The target is sulfiredoxin.

Target sequence: MTESVDNFSIHGNSSKEVYDVPLSAINRPLPSALERSKVDEMKQKLNDPSHDLDLTPIDVHHVRYKDEDYYFAFGGCHRWAAHKELERPTIRAKLIETPPSVINSYLGASSPFKK

Starting minibinder sequence: SLEKEIKKLLKAAKKEIKKQWKKNGLPYDKKVAEAFYKKFAYVVYVFYKSVIKDDSKAQKEVFLKVMRKVFKRQLKELIAEQKELLNQ

Predicted structure:
């Protein structure tokens, strides 16, 4: 079990629920072109209790394959970098249910879903 | 805008598919070509929605560059597959 998110916090019945997803569970297949000032601004917001929820949840593509769960984030590079640099355990995310074939198309031979 | 750039990328992709079929001496299979195009467009659209939320021109350029690379790889694979079928 390498990338499980067993302790999701789920409240309400909204179709746009926000989850606390472990950073360690998120794969980022798209290279990042980070702007230092934006990362620093987000780190300051994360450390400020009056503004930490101002950061929009990132989109995380959730793939279920052979009874395993996989998580991929193509966007949110600055929000993710800010969390990573502050060594935060989780990041707020919206999950987008995604077929394995979409990841296969993107990753090709590197996809975990062809083996 | 990223939306306009994606429309431009997809329009160019459609032209490139037909070009590569012709360049490789293959009989053009419209059904296969359209399915390939739709699958690629769907993949671009799925990830576009997440990337557009980033407030970064540099990251949007990275996305476009990567999608062009994905397209070229997938088209090369498709053309190779079509050549193999022709030689059966």
């Amino acid at each position: 079990m390498t990338e499980s998110v067993d302790n999701f916090s789920i409240h309400g019945n909204s179709s746009k629920e926000v989850y606390d997803v472990p950073l360690s569970a998120i794969n980022r297949p798209l290279p990042s072109a980070l702007e230092r000032s934006k990362v620093d601004e987000m780190k300051q917001k994360l450390n400020d209790p009056s503004h930490d929820l101002d950061l929009t949840p990132i989109d995380v593509h959730h793939v279920r394959y052979k009874d395993e769960d996989y998580y991929f984030a193509f966007g949110g590079c600055h929000r993710w970098a800010a969390h990573k640099e502050l060594e935060r355990p989780t990041i707020r995310a919206k999950l987008i249910e995604t077929p394995p074939s979409v990841i296969n198309s993107y990753l090709g031979a590197s996809s975990p879903f062809k083996k | 805008s990223l939306e306009k750039e994606i429309k431009k990328l997809l329009k160019a992709a459609k032209k490139e598919i037909k070009k590569q079929w012709k360049k490789n001496g293959l009989p053009y299979d419209k059904k296969v070509a359209e399915a390939f195009y739709k699958k690629f467009a769907y993949v671009v659209y799925v990830f576009y929605k997440s990337v557009i939320k980033d407030d970064s021109k540099a990251q949007k350029e990275v996305f476009l560059k990567v999608m062009r690379k994905v397209f070229k790889r997938q088209l090369k694979e498709l053309i190779a597959e079509q050549k193999e079928l022709l030689n059966q």

Every structure and every effect on binding here comes from a computational model's assessment of the interface, not from measurement.

The starting design is the first baseline. In its second helix, Lys49 only grazes the target's Asp59. What does K49P do?

Prediction: The mutant is superior by the score, and K49P enters the baseline. Pro49 makes no consistent contact with the target, and proline usually strains a helix, so the contacts do not explain the gain.

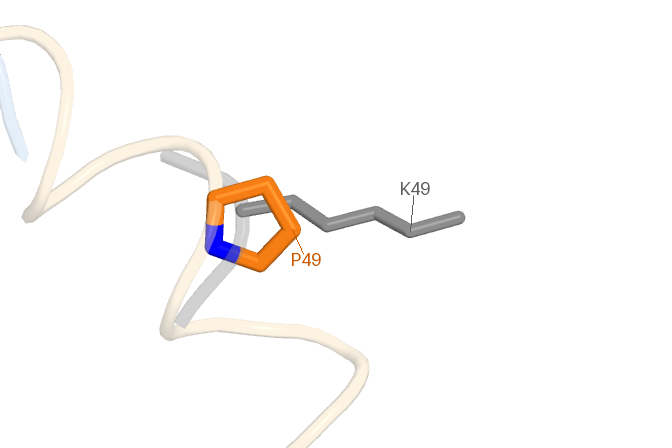
K49P, with the old side chain gray and the new one orange; target residues, blue in close-ups, are too distant to be drawn here. Here and below, any dashes link polar atoms that lie close in one sampled model; the text follows the consensus of the predictions, so the two can differ.

Binder Asp54, in helix 2, rests against target Gly75, hydrogen-bonds to the backbone of Gly76 and Cys77, and forms a salt bridge with Arg79. Binder Met67, in helix 3, lies against target Tyr106. How does D54K with M67G fare?

Prediction: It is far inferior by the score. The binder shifts, its Lys54 pairs with target Asp59, and its Gly67 hardly reaches Tyr106. Reversing the charge near Arg79 and removing a hydrophobic side chain could each be costly.

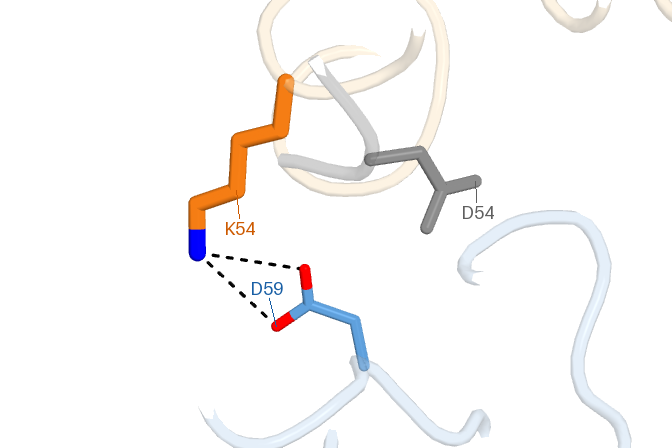
D54K and target Asp59, with the old binder overlaid on the new pose.

In the binder's loop, Asp55 uses its backbone to hydrogen-bond to target Lys38, while Val62 in helix 3 sits against target Leu30 and Pro31. What follows from D55Y and V62I?

Prediction: The pair is predicted to be very harmful. The model cannot place the binder reliably, so there are no contacts from which to assign a cause.

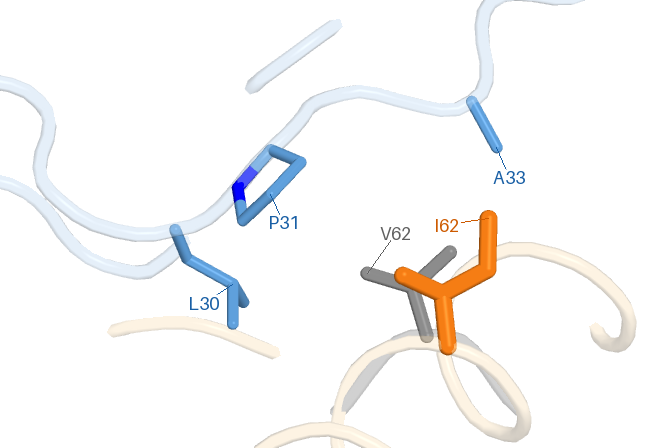
V62I overlaid on the baseline pose, with target Leu30, Pro31 and Ala33.

Lys53 in the binder's second helix lies against target Asp59 and forms a salt bridge with it. How does K53Y compare?

Prediction: By the score, it is much inferior. Tyr53 hydrogen-bonds to target Thr56 and leans on Thr56 and Arg79, while binder Asp54 loses its hold on target Gly75, Gly76 and Cys77. The ring probably both sacrifices a charge pair and dislodges its neighbor.

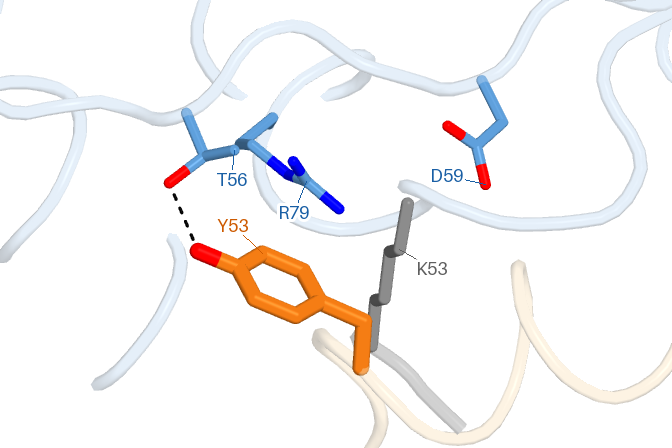
K53Y with target Thr56, Asp59 and Arg79.

Binder Gln59, in helix 3, hydrogen-bonds to the backbone of target Pro31 and Ala33 and nestles against Ser32 and Cys77. What is the effect of Q59N?

Prediction: The change is predicted to be strongly harmful. Asn59 keeps only the bond to Ala33, and binder Val62 and Phe63 come away from target Leu30. One methylene shorter, the amide apparently cannot bridge both backbone sites.

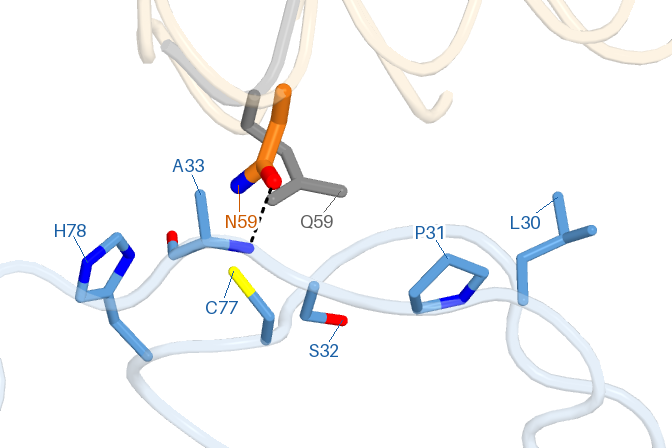
Q59N with target Leu30 through Ala33, Cys77 and His78.

Binder Val46, in helix 2, touches target Val102, and binder Gln74, in helix 3, hydrogen-bonds to the backbone of target Ser105. What happens with V46R and Q74K?

Prediction: This mutant is inferior by the score, and by a wide margin. Arg46 still touches Val102 and bonds to the backbone of target Glu97, but Lys74 loses the Ser105 bond and sits near target Lys115. Repulsion may contribute, though neither change is tested alone.

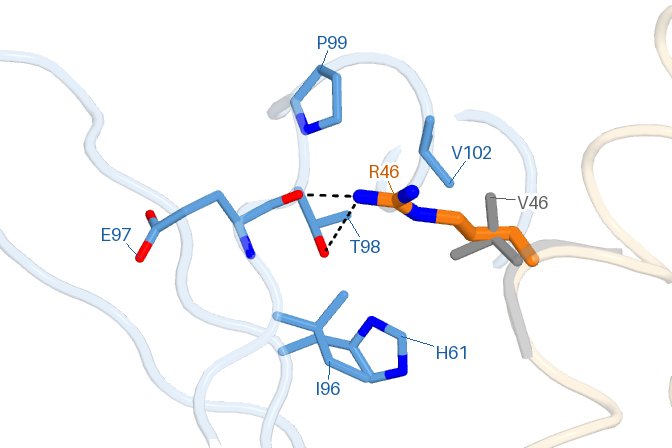
V46R with target His61, Ile96 through Pro99, and Val102.

Binder Gln59 bridges the backbone of target Pro31 and Ala33, and two turns along the helix Val66 contacts target Leu30 and Tyr106. What if Q59N comes with V66T?

Prediction: Together they are predicted to be very harmful. Thr66 keeps both partners, but Asn59 again bonds only to Ala33, and binder Val62 and Phe63 again leave Leu30. Given its effect alone, Q59N is probably enough to explain this.

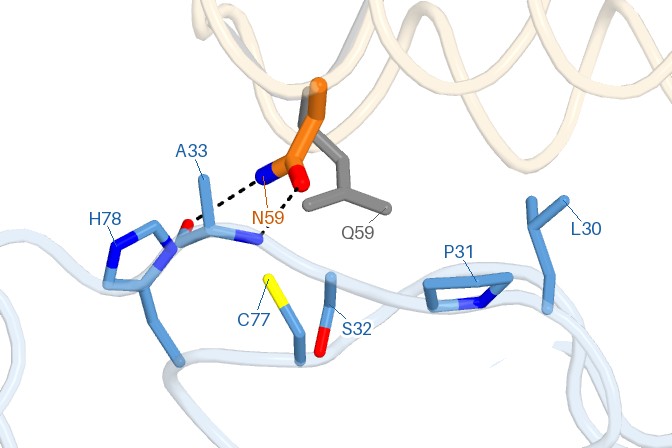
Q59N in the double mutant, beside target Leu30 through Ala33, Cys77 and His78.

Binder Gln59 bonds to the backbone of target Pro31 and Ala33, and binder Val62 covers target Leu30 and Pro31. Where do Q59E and V62L leave the design?

Prediction: They leave it far inferior by the score. Glu59 retains the Ala33 bond but not the Pro31 bond, Leu62 moves to target Ser32, and binder Phe63 and Val66 lose Leu30. A carboxylate cannot donate a hydrogen bond to proline's carbonyl, a plausible cause, although the larger leucine may share the blame.

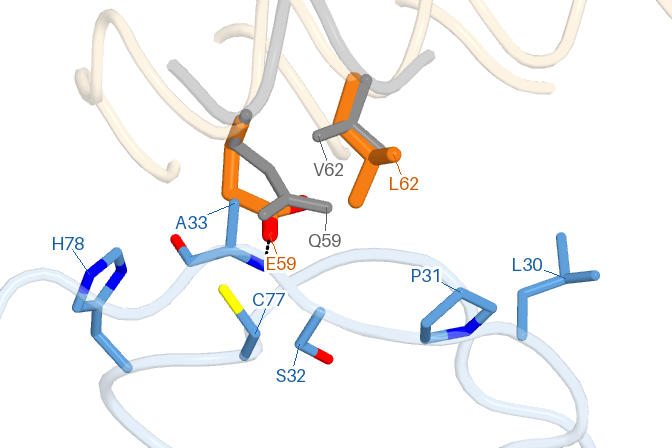
Q59E and V62L with target Leu30 through Ala33, Cys77 and His78.

Binder Lys39, in helix 2, just brushes target Ser105, while binder Gln59 holds the target backbone at Pro31 and Ala33. How does K39Q with Q59N turn out?

Prediction: The combination is predicted to be severely harmful. Gln39 finds no lasting partner, and Asn59 lacks the Pro31 bond. Binder Asp55 also takes over from Asp54 at the backbone of target Gly76 and Cys77. Q59N is again the likely cause, which leaves the effect of K39Q unknown.

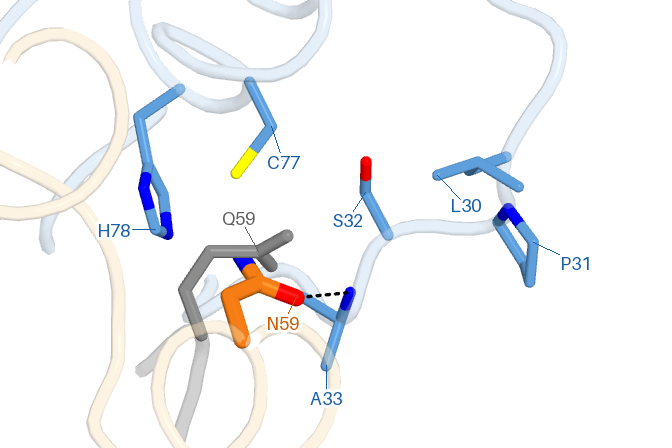
Q59N near target Leu30 through Ala33, Cys77 and His78.

Phe63 in the binder's third helix rests on target Leu30. What does F63K bring?

Prediction: The mutant is greatly inferior by the score, and no dependable binding arrangement emerges. Presumably a charged side chain is poorly tolerated where an aromatic ring meets a hydrophobic surface.

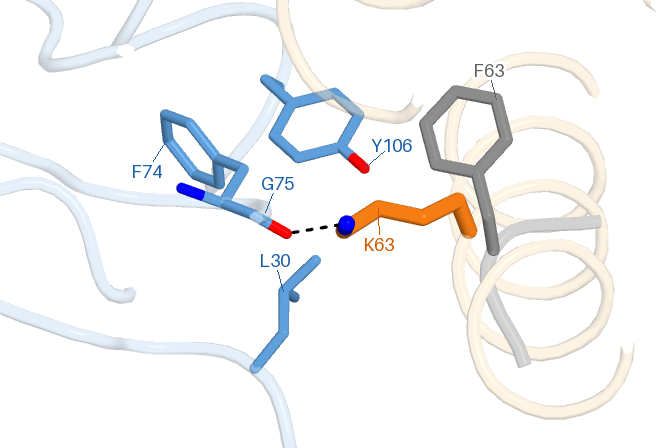
F63K with target Leu30, Phe74, Gly75 and Tyr106.

Binder Ser50, in helix 2, touches and hydrogen-bonds to target Asp59, and binder Ala58, in helix 3, skims target Ala33. What comes of S50Q and A58M?

Prediction: These changes are predicted to be highly harmful. Gln50 moves its hydrogen bond to target His61 and Met58 settles against Ala33, but binder Val46, Asp54 and Arg73 lose contacts with target Val102, Gly75 and Ser105, respectively. Extra bulk at either position may push the surfaces out of register.

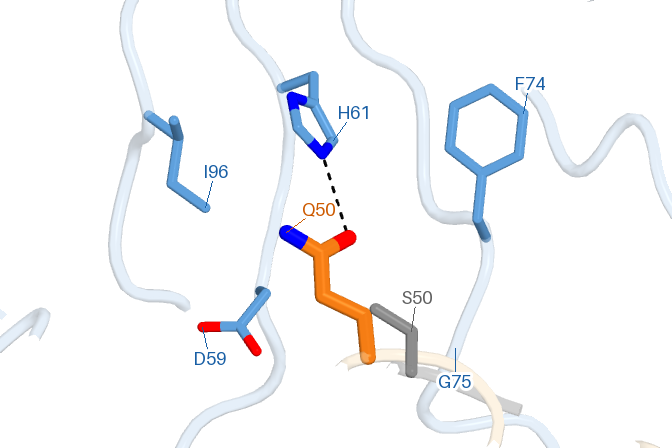
S50Q with target Asp59, His61, Phe74, Gly75 and Ile96.

In the binder's second helix, Lys39 has only a glancing contact with target Ser105, and Ile52 has no regular target partner. How does K39F with I52E compare?

Prediction: It is superior by the score, and both changes join K49P in the baseline. Phe39 lies against target Ser101 and Ser105, binder Val43 gains contact with target Val102, and Glu52 has no stable target contact. The ring plausibly covers more of this target helix, but this mutant cannot apportion the credit.

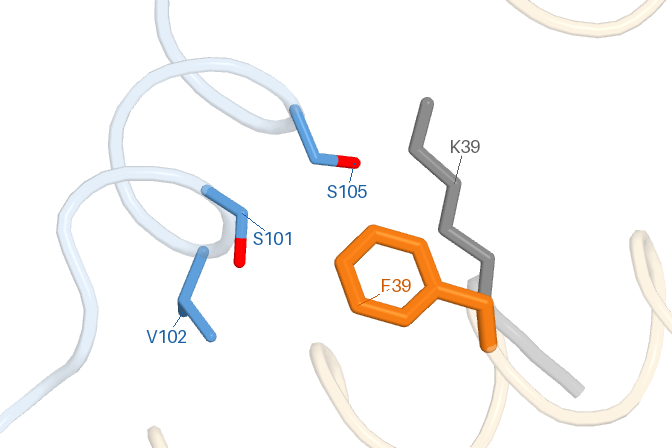
K39F with target Ser101, Val102 and Ser105.

Binder Phe39 now covers target Ser101 and Ser105. What does F39T do?

Prediction: The change is predicted to be harmful, so Phe39 stays. Thr39 scarcely reaches Ser105. Because binder Glu52 is present in both designs, the comparison suggests that the ring's broad surface makes its own contribution.

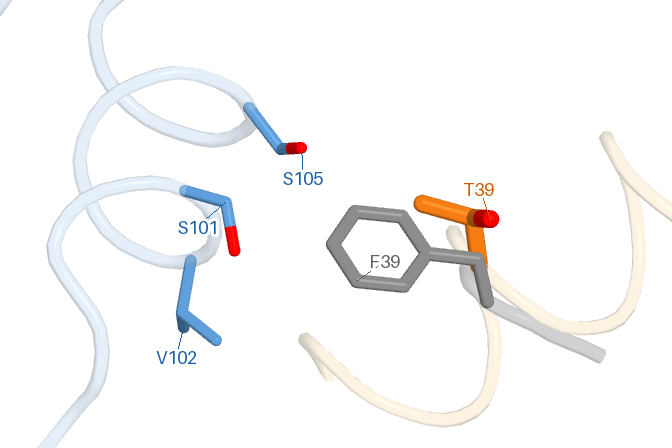
F39T beside target Ser101, Val102 and Ser105.

Binder Val62 fits against target Leu30 and Pro31. What is the result of V62F?

Prediction: By the score, the mutant is far inferior. Phe62 keeps both partners, but binder Gln59 loses its bond to Pro31, binder Phe63 leaves Leu30, and binder Phe47 leaves target Ile103. The larger side chain seems to act as a wedge.

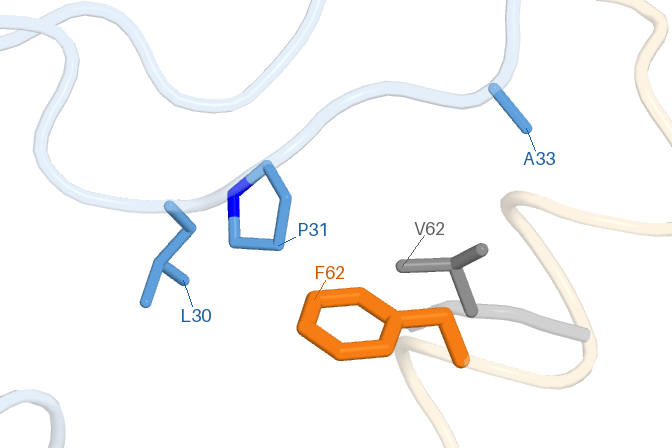
V62F with target Leu30, Pro31 and Ala33.

Binder Gln74 touches target Ser105 and hydrogen-bonds to its backbone. How does Q74N fare?

Prediction: This change is predicted to be helpful and is carried into the baseline. Asn74 bonds to both the backbone and the side chain of Ser105. Here, unlike at binder position 59, the shorter amide appears to match the distance to its partners better.

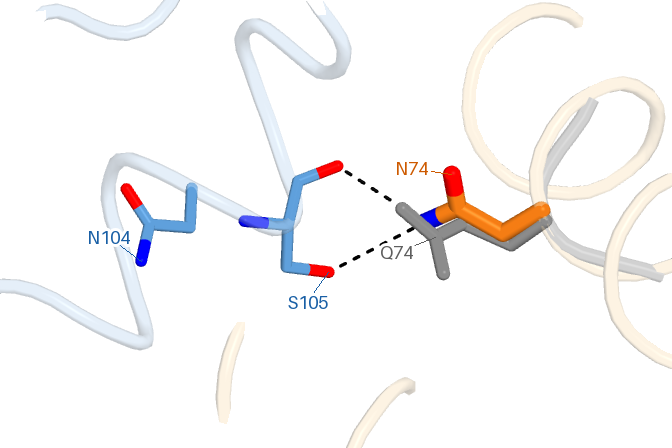
Q74N with target Asn104 and Ser105.

Arg73 in the binder's third helix hydrogen-bonds to the backbone of target Ser105 and Tyr106. What happens with R73K?

Prediction: The mutant is inferior by the score. Lys73 keeps the charge but has no persistent target contact, which suggests that arginine's reach and multiple hydrogen-bond donors are what count.

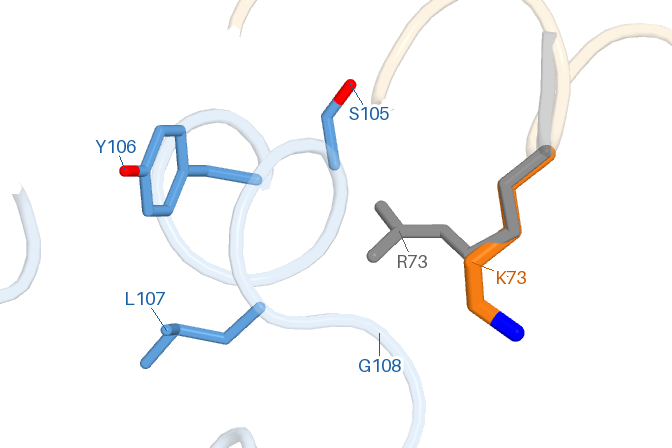
R73K with target Ser105 through Gly108.

With binder Arg73 still bonded to the backbone of target Ser105 and Tyr106 in the baseline, what does R73W do?

Prediction: It is predicted to be very harmful. Trp73 rests on target Gly108 without either backbone bond, and binder Val62 loses target Leu30. The new packing apparently cannot replace the polar contacts, and the bulky ring may also disturb how helix 3 sits.

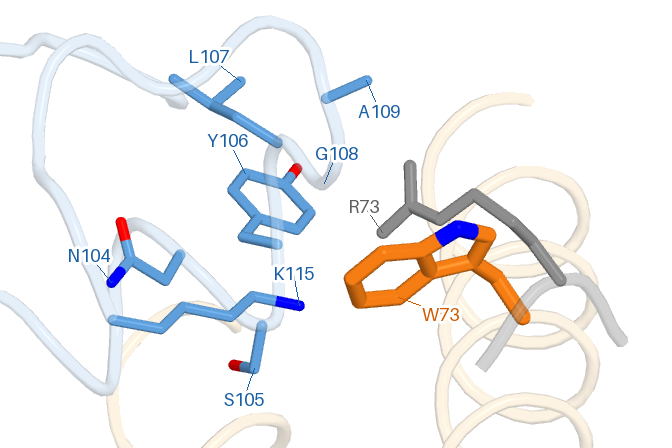
R73W with target Asn104 through Ala109 and Lys115.

Binder Val43, in helix 2, meets target Val102, and binder Phe63 meets target Leu30. What follows from V43A and F63I?

Prediction: The pair is much inferior by the score. Ala43 contacts target Tyr106 instead, and Ile63 only grazes target Leu30 and Phe74. Binder Asp54 loses target Gly75 and Gly76 as binder Asp55 moves from target Lys38 to the Gly76 and Cys77 backbone. Smaller side chains probably underfill the interface, though their separate effects are unknown.

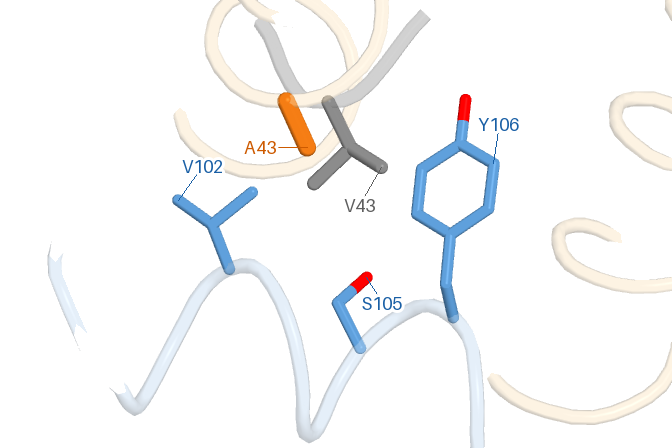
V43A with target Val102, Ser105 and Tyr106.

The best design of the series carries K39F, K49P, I52E and Q74N. It is far superior to the start by the score, and its interface is modelled with confidence.

Final sequence: SLEKEIKKLLKAAKKEIKKQWKKNGLPYDKKVAEAFYKFFAYVVYVFYPSVEKDDSKAQKEVFLKVMRKVFKRNLKELIAEQKELLNQ

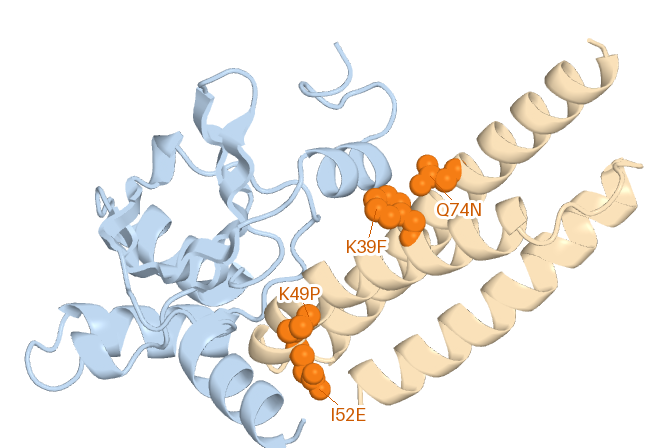
The final complex, with the target pale blue, the binder pale orange, and the side chains changed by K39F, K49P, I52E and Q74N as orange spheres.

The predictions favor a binder that lays two helices across sulfiredoxin, with closely fitted hydrophobic side chains between polar anchors. On binder helix 2, aromatic Phe39, together with Tyr42, Val43 and Val46, covers the target helix around Val102, while Phe47 reaches target His61, Phe74, Val102, Ile103 and Tyr106. On binder helix 3, compact Val62 and aromatic Phe63 meet target Leu30, and binder Val66, Met67 and Val70 meet target Tyr106. Several of these roles rest on modelled contacts rather than isolated changes.

The favored anchors have specific charges and lengths. Binder Ser50 and positive Lys53 face target Asp59, and negative binder Asp54 faces target Arg79 and the Gly76 and Cys77 backbone. Binder position 59 does best with glutamine's long amide for target Pro31 and Ala33, position 73 with arginine for the backbone of target Ser105 and Tyr106, and position 74 with asparagine's short amide for Ser105. The predictions argue against shortening the binder's Gln59, placing large rings at its positions 53, 62 or 73, putting lysine at 63 or 73, or trading the ring at 39 for a small polar side chain.